Scientist: A leucine sits among charged side chains on one helix of our target, a MarR-type helix-turn-helix protein from Streptococcus. The target reads: MFEEWLAMHQKHEQIKMKLENFFLKQGVNLNTYTVCYILKDQPNLELRVTELSQKLGLSTSATSRLATKMEAETGFVRREICEEDNRALYIVLTAEGKQFLEEGELKVHELLAHQDL

The starting design, an 86-residue minibinder, reads: GPSEEDLDDLLRYGETYARNSPGMDSPSTTIQIMVSLAVDAGFSEAEATREVRAALRGYDEDDDDEDELPRRAYDALVRLVERRRR

Predicted complex (target, then binder):
């Protein structure tokens, strides 16, 4: 029971390290890809920053900083304030973010296929 | 040992992590990522681990900024590279 949990945890950390190294060599981090991946499945390709942070397992502050850098440096997302939703901040996937997902799809699939998931 | 290109790449990849990862990873995960980058560049795992762990000594999640963790880890990579270039 605990030994099996520990093995899963160690495997998760190993896979995360491989994915992170792959994306760092492209000038972004793993969470940049993950944000784009999550948003592609959402209605209107968007989420509140608070909802996005929950899906990422990050604080809202860390998520907001990542989204700001992504918008400024990559253009993979846009930040929008929705007046109808009590001025909530939304993170919206752009065409550039979709392109980034498509370019990474085969390599991410190959990396994960070797990990016995 | 690492070539000049390997050293330049290590610093570029490490800087990318430090810029983009505040608040995202535990100290343990940060060490693993930075050590992996250094090993890819040609440093021994033991040397890289020692340097990165030393840089994170005394880091306190309650007292230190989220930026501090990846910044210290990046500074360890800079020290590894500077030592190799001397």
């Amino acid at each position: 029971m605990f030994e099996e949990w520990l093995a899963m945890h160690q495997k998760h950390e190993q896979i995360k390290m491989k994915l992170e190294n792959f994306f760092l060599k492209q000038g972004v981090n793993l969470n940049t890809y993950t944000v784009c991946y999550i948003l592609k499945d959402q209605p209107n390709l968007e989420l509140r920053v608070t909802e996005l942070s929950q899906k990422l397992g990050l604080s809202t502050s860390a998520t907001s900083r990542l989204a700001t850098k992504m918008e400024a440096e990559t253009g993979f997302v846009r930040r929008e304030i929705c007046e109808e939703d009590n001025r909530a901040l939304y993170i919206v996937l752009t065409a550039e973010g979709k392109q980034f997902l498509e370019e990474g799809e085969l390599k991410v699939h190959e990396l994960l296929a070797h990990q016995d998931l | 040992g690492p070539s000049e290109e390997d050293l330049d790449d290590l610093l570029r990849y490490g800087e990318t992590y430090a810029r983009n990862s505040p608040g995202m990873d535990s100290p343990s995960t940060t060490i693993q990522i930075m050590v992996s980058l250094a090993v890819d560049a040609g440093f021994s795992e033991a040397e890289a681990t020692r340097e990165v762990r030393a840089a994170l000594r005394g880091y306190d999640e309650d007292d230190d900024d989220e930026d501090e963790l990846p910044r210290r880890a990046y500074d360890a990579l800079v020290r590894l590279v500077e030592r190799r270039r001397r």

Colleague: That is target Leu24, touched by binder Tyr13, Thr16, Tyr17 and Leu37. All structures and binding effects here are computed, not measured.

Scientist: Would p.Met24Ser in the binder's loop make the complex more or less stable?

Colleague: Less stable, by prediction. Methionine rests against target Asn31, Leu58 and Leu66. Serine hydrogen-bonds to Asn31 but loses both leucines, probably because it is too short. Binder Pro22 also loses its backbone hydrogen bond to target Arg65.

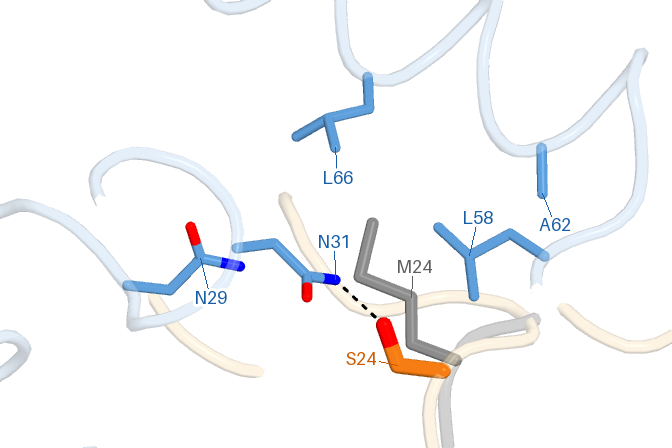
p.Met24Ser near target Asn31, Leu58 and Leu66, with the old side chain gray, the new orange and target residues blue. In every panel, a dashed line is a polar contact in that particular model; only those that persist from model to model count as bonds in the text.

Scientist: Rate p.Asp25Gln, next along the loop.

Colleague: It is predicted to hurt badly. Aspartate forms a salt bridge with target Lys16, despite lying near the like-charged Glu20. Neutral glutamine yields no reliable pose, suggesting that the attraction outweighs the repulsion.

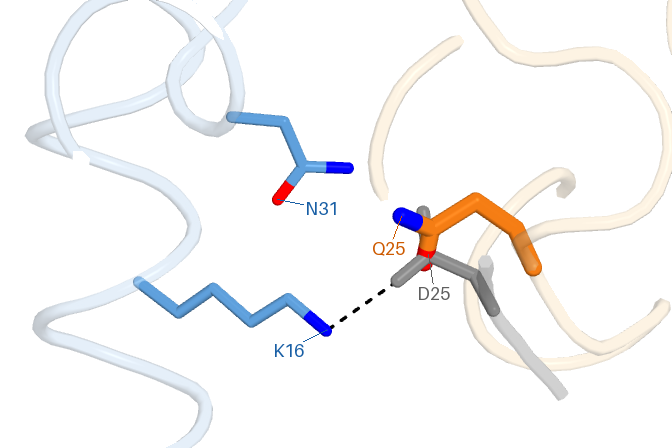
p.Asp25Gln near target Lys16 and Asn31.

Scientist: Would you keep p.Asp25Tyr?

Colleague: Drop it; modelled binding suffers greatly. Again the binder finds no convincing placement. Both replacements remove the charge facing target Lys16, their likely shared problem.

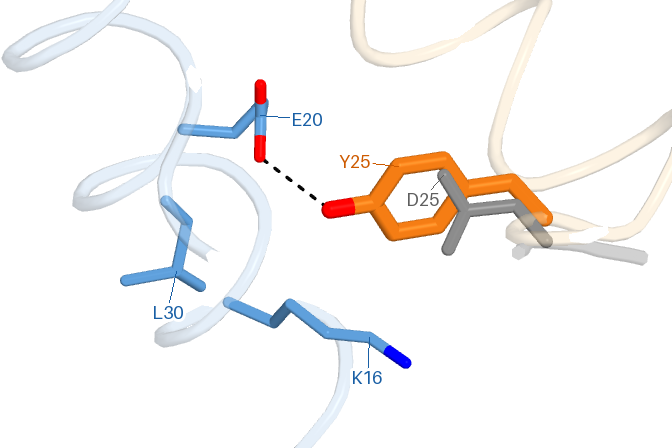
p.Asp25Tyr near target Lys16, Glu20 and Leu30.

Scientist: Tell me what p.Thr29Asp with p.Ile33Asn, in the binder's second helix, does to affinity.

Colleague: It lowers predicted affinity sharply. Threonine hydrogen-bonds to target Glu13 and isoleucine leans on Glu20, whereas the variant has no dependable pose. Aspartate may repel Glu13, and asparagine offers less nonpolar surface, but the two effects cannot be separated.

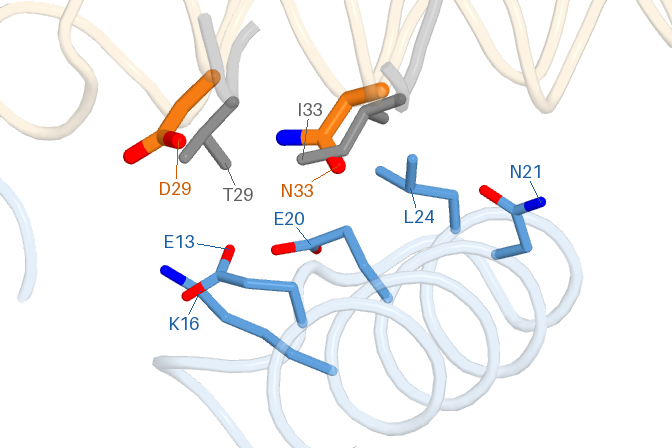
p.Thr29Asp and p.Ile33Asn near target Glu13, Lys16 and Glu20.

Scientist: What is expected of the loop edit p.Gly23Trp?

Colleague: Binding is likely much impaired. Glycine only grazes target Leu58, Ala62 and Arg65. Tryptophan settles against Ala62 and contacts appear elsewhere, but binder Pro22 loses its bond to Arg65. Perhaps the loop needs glycine's small size or backbone freedom.

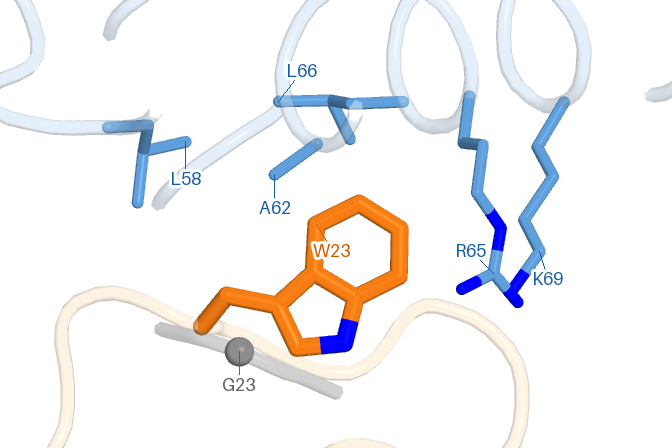
p.Gly23Trp near target Leu58, Ala62 and Arg65.

Scientist: Is the complex more or less stable with p.Glu66Asp, in a later loop?

Colleague: More stable in the prediction, so this becomes the baseline. Either acid pairs with target Arg65, and binder Ser21 gains a hydrogen bond to target Asn29. That bond also appears with p.Met24Ser, so the contacts don't fully explain the gain.

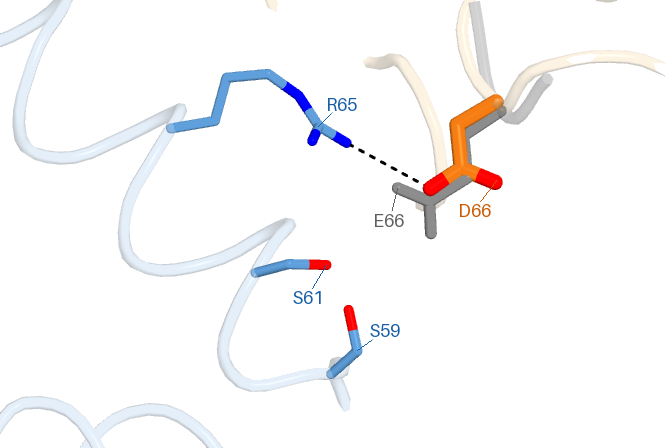
p.Glu66Asp near target Ser59, Ser61 and Arg65.

Scientist: How do you rate p.Asn20Tyr, ending the first helix, together with p.Gly23Val?

Colleague: They are predicted to hurt considerably. Tyrosine retains asparagine's contact and backbone bond with target Asn29, adding Val28 and Lys69. Valine finds no steady partner, and the binder loop loses its hydrogen bonds from Ser21 and Pro22, plus its contact with target Leu66. Replacing glycine may be responsible, but this trial cannot isolate it.

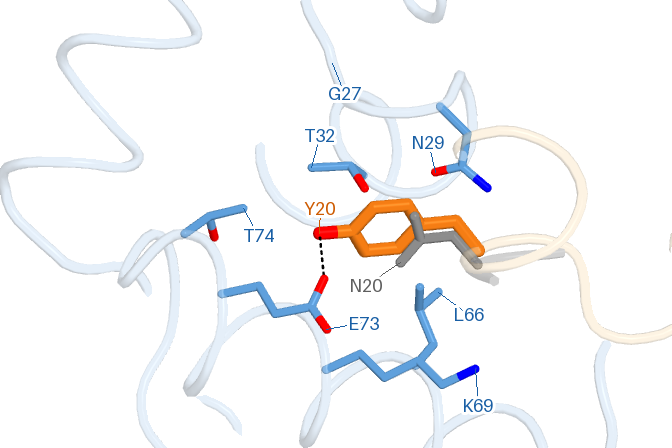
p.Asn20Tyr near target Asn29, Leu66 and Lys69.

Scientist: Keep or drop p.Pro22Thr?

Colleague: Drop it; computed binding is far weaker. Threonine preserves the backbone bond to target Arg65 and reaches Leu66. However, binder Tyr13, Ser21 and Met24 lose target Leu24, Asn29 and Asn31, respectively. Proline's rigid ring plausibly holds the loop in shape.

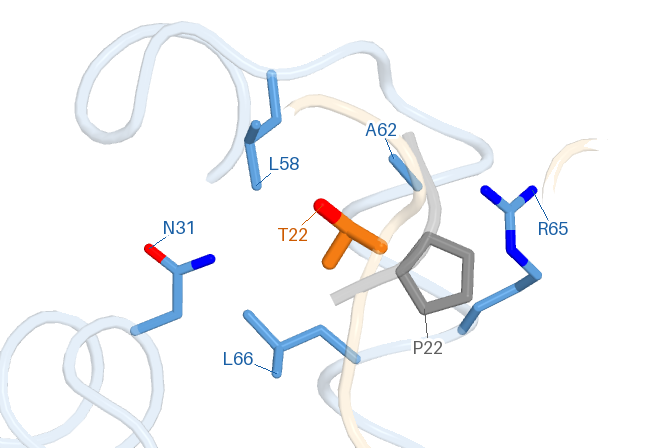
p.Pro22Thr near target Asn31, Arg65 and Leu66.

Scientist: What does p.Tyr17Leu, in the first helix, do to affinity?

Colleague: It greatly lowers predicted affinity. Tyrosine lies against target Leu24, and with leucine the pose becomes uncertain. Hydrophobicity alone seems insufficient; the broad ring may cover Leu24 better or support the binder's fold.

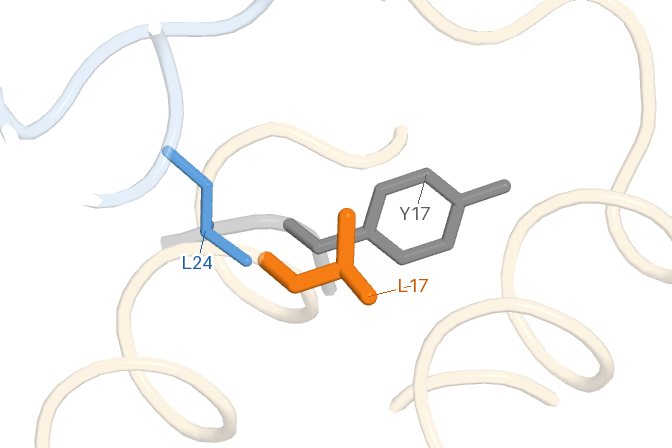
p.Tyr17Leu near target Leu24.

Scientist: Give me the expected outcome of p.Leu37Lys, in the second helix.

Colleague: Likely far below the baseline. This leucine also touches target Leu24, and lysine leaves no trustworthy pose. A positive charge probably suits neither that nonpolar contact nor nearby target Lys25.

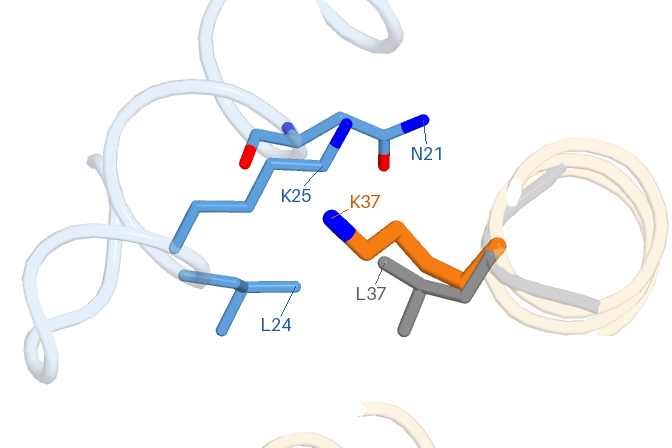
p.Leu37Lys laid onto the earlier design's pose, near target Asn21, Leu24 and Lys25.

Scientist: Would p.Thr16Val with p.Met24Gln stabilize or destabilize the complex?

Colleague: Stabilize it, by prediction, and both edits join the baseline. Valine keeps threonine's contacts with target Leu24, Gly27 and Val28, putting a methyl in place of a hydroxyl on this nonpolar patch. Glutamine gives up methionine's contact with target Leu66, but hydrogen-bonds to Asn29 and Asn31 and, unlike serine, still reaches Leu58. Binder Pro22 now touches target Arg65 without its hydrogen bond. Neither edit can take sole credit.

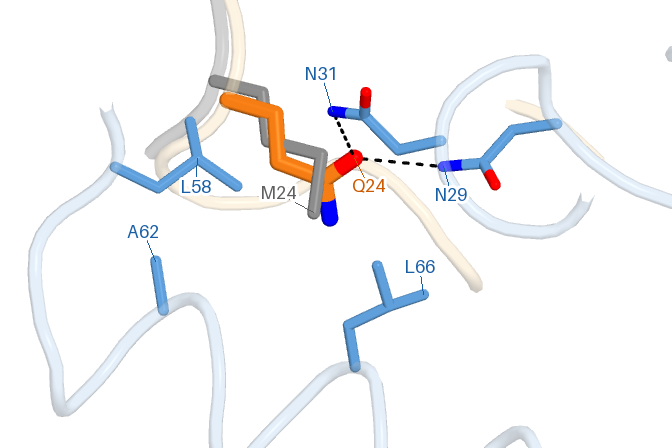
p.Met24Gln near target Asn29, Asn31 and Leu58.

Scientist: Rate p.Tyr13His, in the first helix, combined with p.Ile33Val.

Colleague: They hurt modelled binding severely. Histidine still meets target Leu24 and Lys25, and valine touches Met17 and Glu20, but binder Asp25 loses its salt bridge to target Lys16. The smaller side chains may shift the binder's seating; either could be responsible.

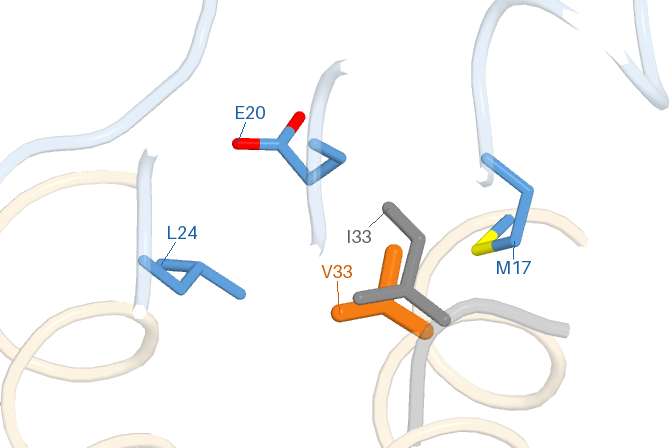
p.Ile33Val near target Met17, Glu20 and Leu24.

Scientist: Would you keep p.Asn20Trp?

Colleague: Keep it as the new baseline; predicted binding improves. Tryptophan retains asparagine's contact and backbone bond with target Asn29, hydrogen-bonds to the Gly27 backbone, and nestles among Val28, Leu66, Lys69, Met70, Glu73 and Thr74. Filling that pocket apparently outweighs bringing binder Arg19 close to the like-charged target Lys69.

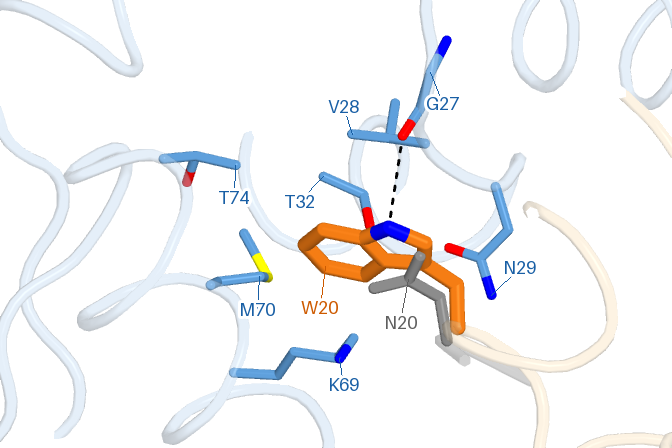
p.Asn20Trp near target Gly27, Val28, Asn29, Lys69, Met70 and Thr74.

Scientist: Tell me how p.Ser21Lys in the loop and p.Ser36Lys in the second helix together affect affinity.

Colleague: Predicted affinity falls steeply. Lys21 trades serine's hydrogen bond to target Asn29 for simple contact and a salt bridge with Glu20. Lys36 still touches target Asn21, but loses the hydrogen bond there and the Met17 contact. Binder Tyr13, Trp20 and Asp25 also lose target Leu24, Glu73 and Lys16, respectively. One or both long side chains may crowd the interface.

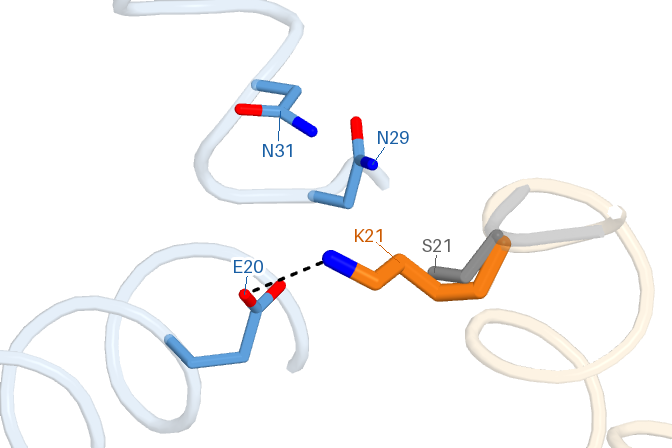
p.Ser21Lys near target Glu20, Asn29 and Asn31.

Scientist: What do you expect from p.Tyr13Arg?

Colleague: Binding likely comparable to the baseline, which stays. Like tyrosine, arginine lies along target Leu24 and Lys25. Its new hydrogen bond to Asn21 may offset repulsion from Lys25.

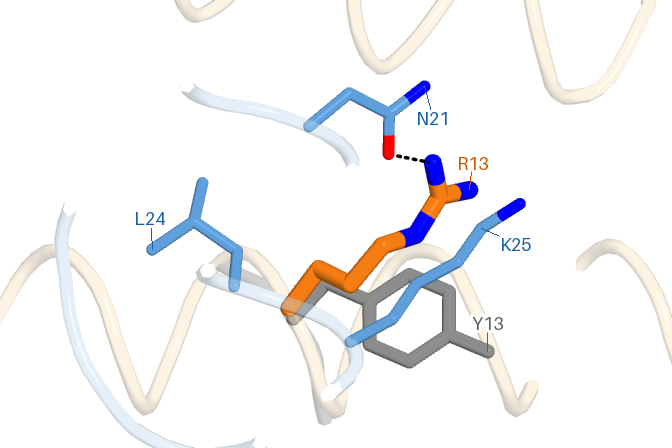
p.Tyr13Arg near target Asn21, Leu24 and Lys25.

Scientist: And is the complex more or less stable with p.Ile33Leu?

Colleague: About equally stable in the prediction, so isoleucine stays. Both touch target Met17 and Glu20, suggesting that either branching pattern fits at this size.

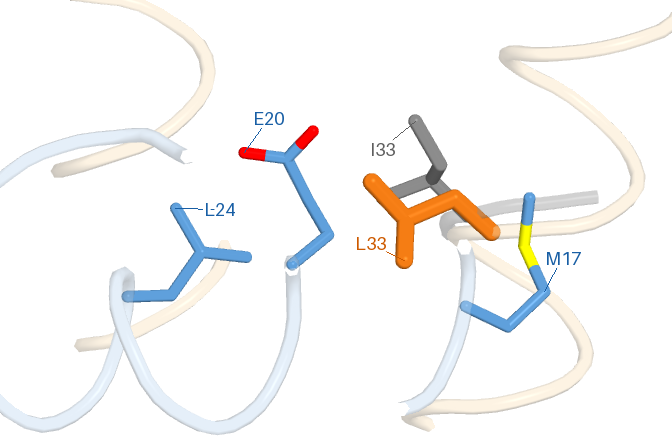
p.Ile33Leu near target Met17, Glu20 and Leu24.

Scientist: Which design comes out best?

Colleague: The one carrying p.Thr16Val, p.Asn20Trp, p.Met24Gln and p.Glu66Asp. It has a confidently modelled interface and is predicted to bind far better than the start: GPSEEDLDDLLRYGEVYARWSPGQDSPSTTIQIMVSLAVDAGFSEAEATREVRAALRGYDEDDDDDDELPRRAYDALVRLVERRRR

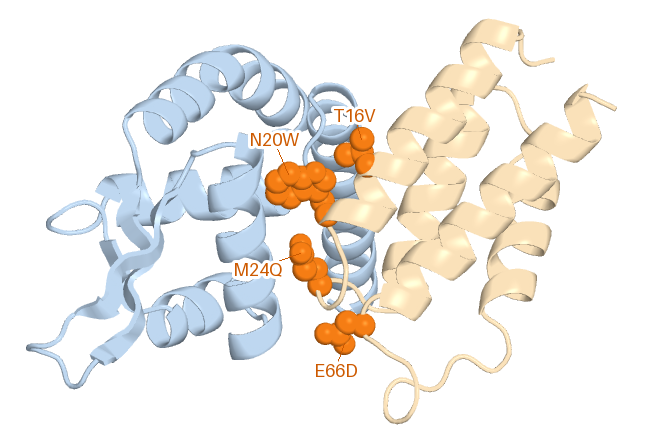
The final complex, with the target pale blue, the binder pale orange and side chains that differ from the start as orange spheres.

Scientist: So what does this target want from a binder?

Colleague: The predictions favor nonpolar cover for target Leu24 from binder Val16, Tyr17 and Leu37, with tyrosine or arginine at 13. They favor tryptophan at 20, filling the pocket between target Val28 and Met70, and isoleucine or leucine at 33 against target Met17.

In the binder's loop, they favor keeping Pro22 and Gly23, with Ser21 and Gln24 hydrogen-bonding to target Asn29 and Gln24 also reaching Asn31. Binder Asp25 should face target Lys16. Acidic residues suit target Arg65: aspartate is preferred at binder position 66, although neighboring Asp67 makes that salt bridge in the final model.

Avoid neutralizing binder Asp25, or placing leucine at 17, bulk at 23, serine at 24 or lysine at 37. The paired edits at 29 and 33, 13 and 33, and 21 and 36 are also disfavored, though the individual causes remain unresolved.